Substitutions in a nanobody against a Streptomyces carrier domain

How does one binder accommodate both oily and charged side chains on a small protein surface? That is the problem posed by the target, a carrier domain-containing protein from Streptomyces. Its helices and loops present hydrophobic groups close to arginines and a glutamate, and covering a charge is costly unless something replaces the water around it.

The target sequence is: MTAGPRAGELTEPYERRIAEIWTAALGVPVTTAGHDFFAGGGDSFQAALATAQVRREWGLEITVQLLIDHPVVGDFADRVAQFVEEQ

The starting nanobody (VHH) is: EVQLVESGGGLVQPGGSLRLSCAASGFTISDYIMSWVRQAPGKGLEWIGEITRRGITFYNPSLKSLVTISRDNSKNTLYLQMNSLRAEDTATYYCTADRLDYDFDIGGFDYWGQGTTVTVSS

All structures and binding outcomes here are computed, not measured. Residues are numbered sequentially along each chain, not by an antibody scheme. Each variant is made from and compared with the reference, the best design so far, which at first is the starting nanobody.

What does Y to F at position 102, in CDR3, do? The substitution is predicted to be harmless, and the reference stays. The tyrosine only grazes target R56 and E57, and the phenylalanine grazes R56, so the hydroxyl seems dispensable. Contacts lost elsewhere, including the hydrogen bond from binder N60 to target S44, carry no evident cost.

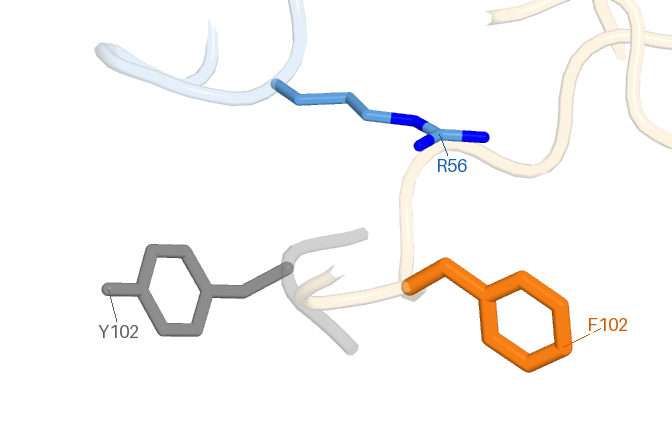
Y to F at position 102 near target R56, with the old binder laid onto the new pose, the old side chain gray, the new one orange and the target blue. Each close-up shows one of several predicted models, with close polar atoms joined by dashes; the description keeps to bonds found in a majority of the models.

How does D to Y at position 98, also in CDR3, fare? Predicted affinity is far lower. The aspartate forms salt bridges with target R55 and R56, which a bulky, neutral tyrosine cannot do. Losing them is a plausible cause, but the variant cannot be placed reliably on the target, so its contacts are unknown.

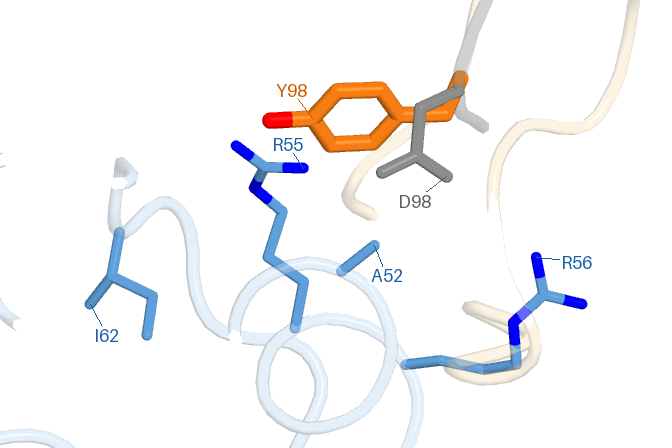
D to Y at position 98, overlaid on the earlier pose, with target A52, R55, R56 and I62.

Does I to Q at position 106 in CDR3 matter? The variant scores about level with the reference and is not kept. Both side chains only brush target Q53 and R56, which suggests that this spot accepts either a hydrophobic or a polar group.

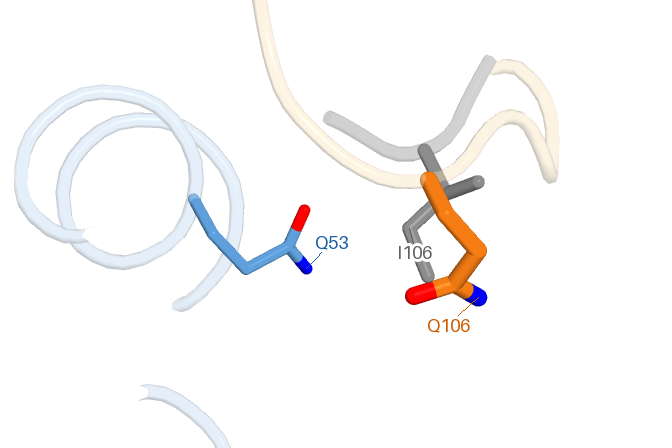
I to Q at position 106, with target Q53.

What about L to W at position 100 in CDR3? Predicted affinity is higher, and this variant becomes the reference. Leucine rests against target R55 and E61, while tryptophan keeps both and reaches G59 and L60 too. Its broad ring probably covers this target loop better, outweighing the loss of a backbone hydrogen bond between binder G107 and target Q53.

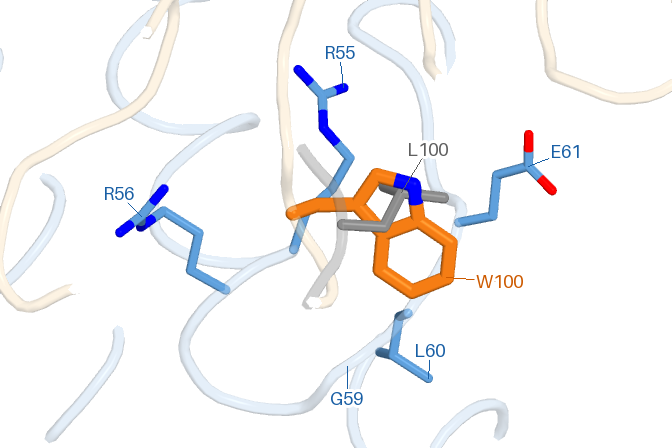
L to W at position 100, with target R55, R56, G59, L60 and E61.

What follows from E to G at position 50, in CDR2? The predicted effect is negative. The glutamate makes a salt bridge with target R55, lies against T63 and hydrogen bonds to the backbone of V64. Glycine has no side chain and holds no lasting contact, and binder F58 also loses target Q65. New contacts from binder W47 and G107 apparently do not compensate.

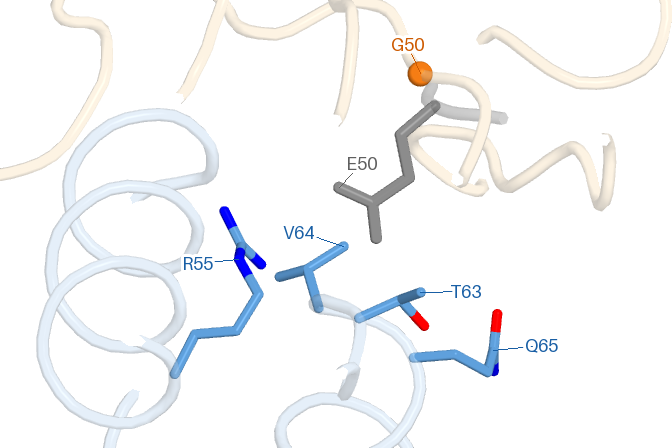
E to G at position 50, with target R55, T63, V64 and Q65.

What happens when R to L at position 53 in CDR2 joins W to P at position 100 and I to P at position 106 in CDR3? The variant scores below the reference. Position 53 gives up its salt bridge and backbone hydrogen bond with target E61. P100 still meets target L60 and E61 but not R55 or G59, and P106 lacks the backbone hydrogen bond to target R56 that I106 makes in this reference. Prolines may also constrain the loop, but the blame cannot be divided from this variant alone.

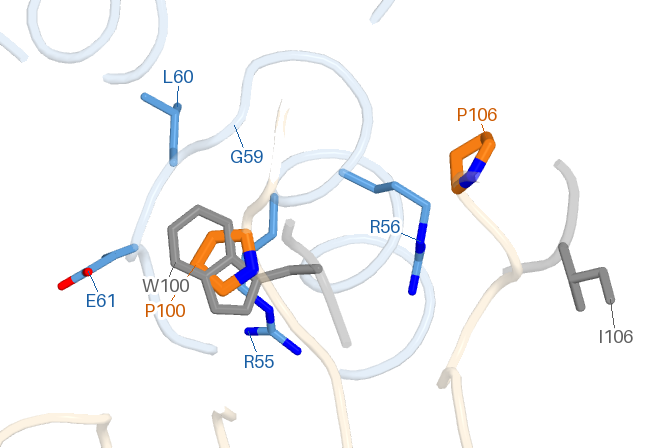
W to P at position 100 and I to P at position 106, with target R55, R56, G59, L60 and E61.

How does E to H at position 50 compare? This variant is far less likely to bind, by the model, and has no dependable pose to inspect. Histidine, like glycine, lacks the carboxylate that engages target R55 and the V64 backbone, and its ring may also fit poorly there.

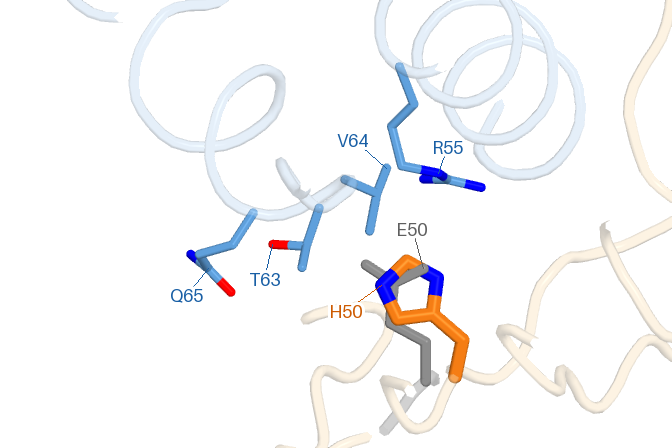
E to H at position 50, with target R55, T63, V64 and Q65.

What is the effect of Y to L at position 59 in CDR2? Predicted affinity is essentially unchanged, so the tyrosine stays. It only skims target Q65, and leucine makes no persistent contact, so there seems to be little to lose.

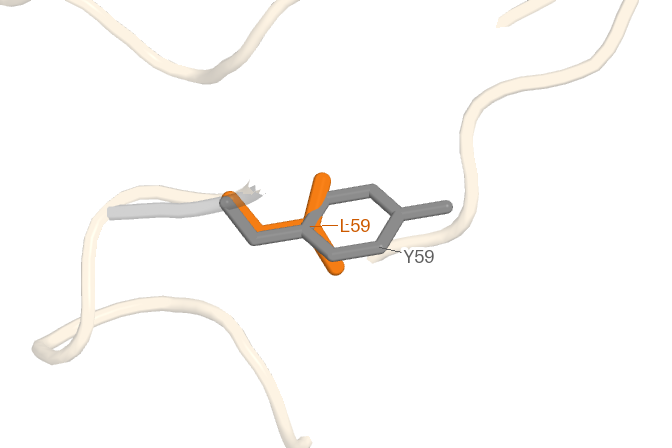
Y to L at position 59, with no target residue close enough to draw.

What does W to P at position 100 do alone? It is predicted to be harmful. Tryptophan's contacts with target R55, G59, L60 and E61 vanish, and proline makes no stable ones here. Tryptophan thus outranks both leucine and proline, consistent with a preference for a large, flat side chain.

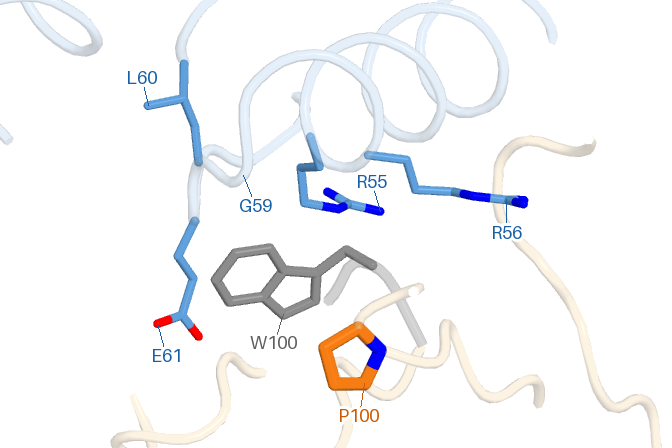
W to P at position 100, with target R55, R56, G59, L60 and E61.

What comes of combining I to Y at position 33 in CDR1 with R to K at position 53 and F to L at position 58 in CDR2? The variant scores far below the reference. Y33 keeps isoleucine's contact with target R55 but not the one with E61. K53, though still positive, hardly reaches E61, while L58 retains target T63 and Q65 and adds V64. A looser hold on E61 may be responsible, but no substitution is isolated.

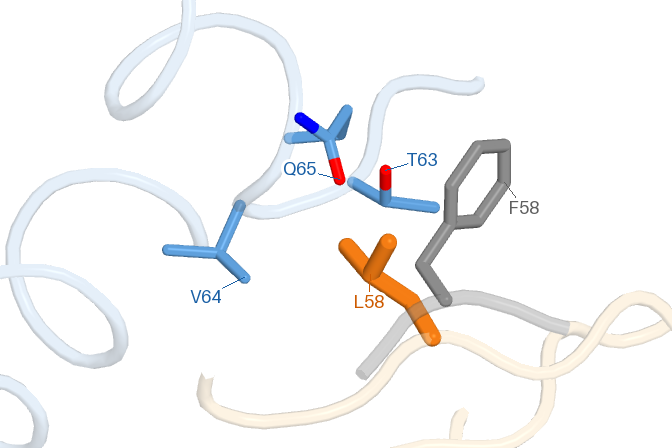
F to L at position 58, with target T63, V64 and Q65.

Does D to S at position 103 in CDR3 change anything? The predicted effect is positive, and the variant takes over as the reference, carrying S103 alongside W100. Neither aspartate nor serine contacts the target consistently, so the contacts do not explain the gain.

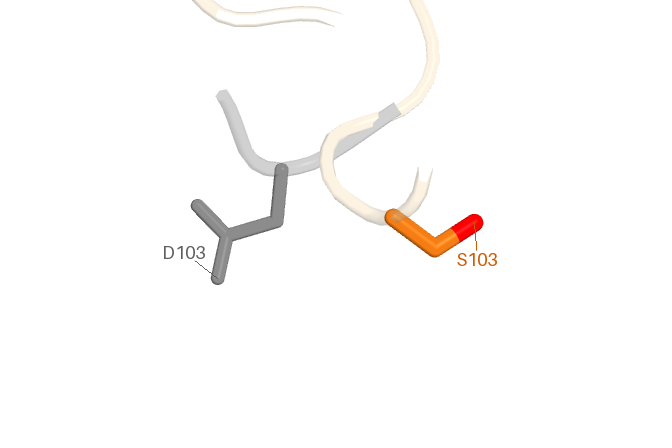
D to S at position 103, with the old binder laid onto the new pose and no target residue close enough to draw.

And F to V at position 109 in CDR3? Predicted affinity is much lower. The phenylalanine sits on a hydrophobic helical patch formed by target F45, A48, L49 and A52. Valine leaves that patch and merely brushes R56, so a short, branched side chain appears to be a poor fit.

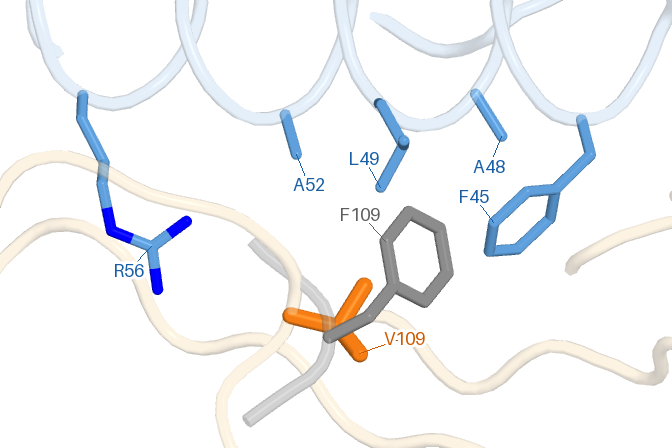
F to V at position 109, with target F45, A48, L49, A52 and R56.

How does F to H at position 58 in CDR2 fare together with I to D at position 106 and F to M at position 109 in CDR3? The combination is predicted to be helpful, and all three pass into the reference. H58 lies against target T63 and Q65 as phenylalanine does, and its polar ring may suit those polar neighbours. Binder E50 gains a hydrogen bond to the backbone of target Q65, while binder G107 loses its backbone bond to target R56. D106 drops a faint contact with R56, and M109 leaves the hydrophobic patch, with neither settling on the target. No single substitution can take the credit, and the contacts do not explain why losing F109 is tolerated here.

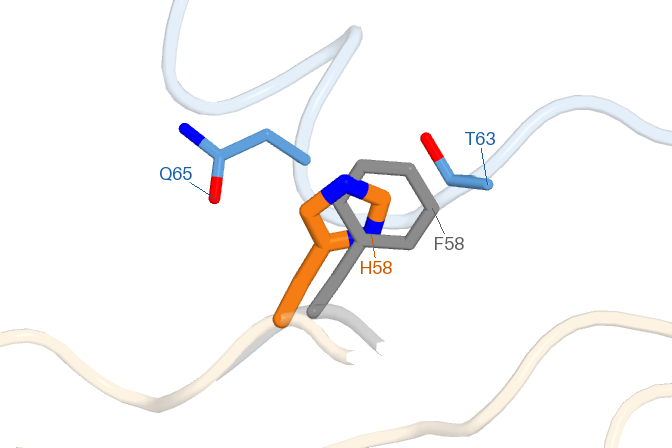
F to H at position 58, with target T63 and Q65.

What does R to T at position 53 in CDR2 bring? The variant is more likely to bind, by the model, and becomes the reference. Threonine preserves the packing and backbone hydrogen bond with target E61, and replaces the salt bridge with another hydrogen bond. Since leucine and lysine scarcely reach E61 in their combined variants, a well-placed hydrogen bond may matter more than positive charge.

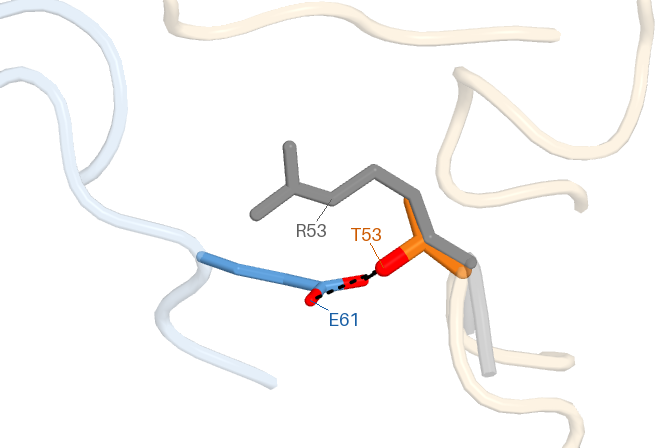
R to T at position 53, with target E61.

Where does E to Q at position 50 rank? It scores below the reference. Here the glutamate has no salt bridge with target R55, but rests on T63 and V64 and hydrogen bonds to the backbone of V64 and Q65. Glutamine keeps only the T63 contact and the V64 bond. Binder H58 gains a hydrogen bond to target T63, while binder D98 loses its salt bridge with target R56. A carboxylate, accepting hydrogen bonds at both oxygens, probably suits this stretch of backbone better than an amide.

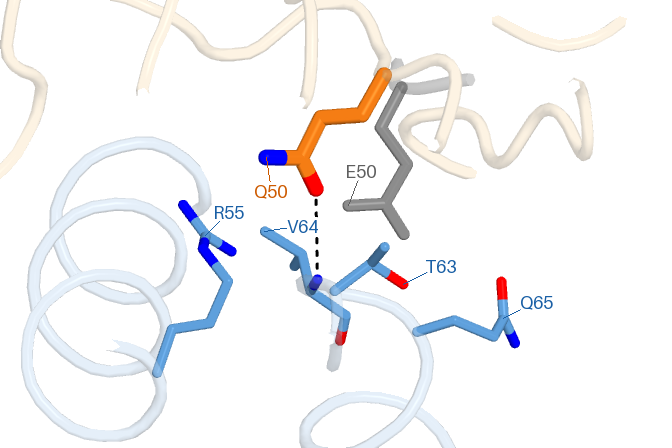
E to Q at position 50, with target R55, T63, V64 and Q65.

What happens with Y to H at position 59 in CDR2? The predicted effect is neutral, and the reference is retained. Tyrosine lightly touches target Q65 and I68, and histidine only Q65. As with leucine, the position seems peripheral.

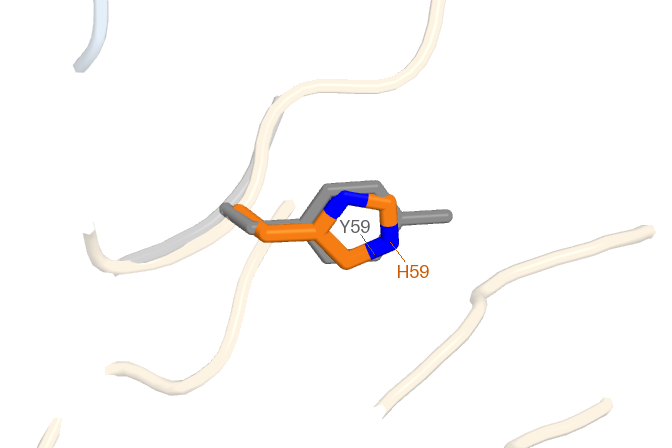
Y to H at position 59, with no target residue close enough to draw.

The best design overall carries T53, H58, W100, S103, D106 and M109. Its predicted affinity is far higher than that of the start, and its interface is modelled with confidence.

Its sequence is: EVQLVESGGGLVQPGGSLRLSCAASGFTISDYIMSWVRQAPGKGLEWIGEITTRGITHYNPSLKSLVTISRDNSKNTLYLQMNSLRAEDTATYYCTADRWDYSFDDGGMDYWGQGTTVTVSS

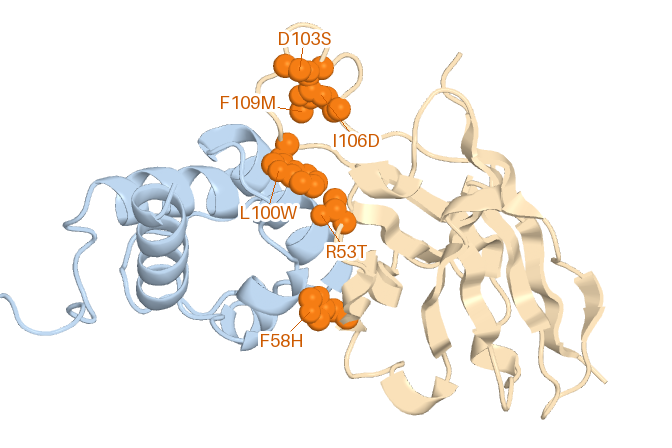
The whole final complex, with the target pale blue, the binder pale orange and side chains that differ from the start as orange spheres.

What does this target want from a binder? In the modelled complex, the nanobody framework supplies a largely hydrophobic base. Binder V37, L45 and W112 meet target F45, binder W47 lies across target S44, A48, V64 and I68, and binder P61 also touches I68. Binder N60 hydrogen bonds to target S44, and binder D110 pairs with target R56. These positions are not varied, so their importance is inferred from structure alone.

Among the varied positions, the predictions favor aspartate at 98 for target R55 and R56, glutamate at 50 for the target backbone at V64 and Q65, a broad aromatic ring at 100 over the target loop from G59 to E61, and a hydrogen-bonding threonine at 53 for E61. They also favor serine at 103, for no visible reason, and H58, D106 and M109 as a set, with M109 resting on target R56 in the final complex. Positions 59 and 102 tolerate the substitutions tried. The predictions argue against removing the acids at 50 and 98, placing proline at 100 or valine at 109, and combining Y33, K53 and L58.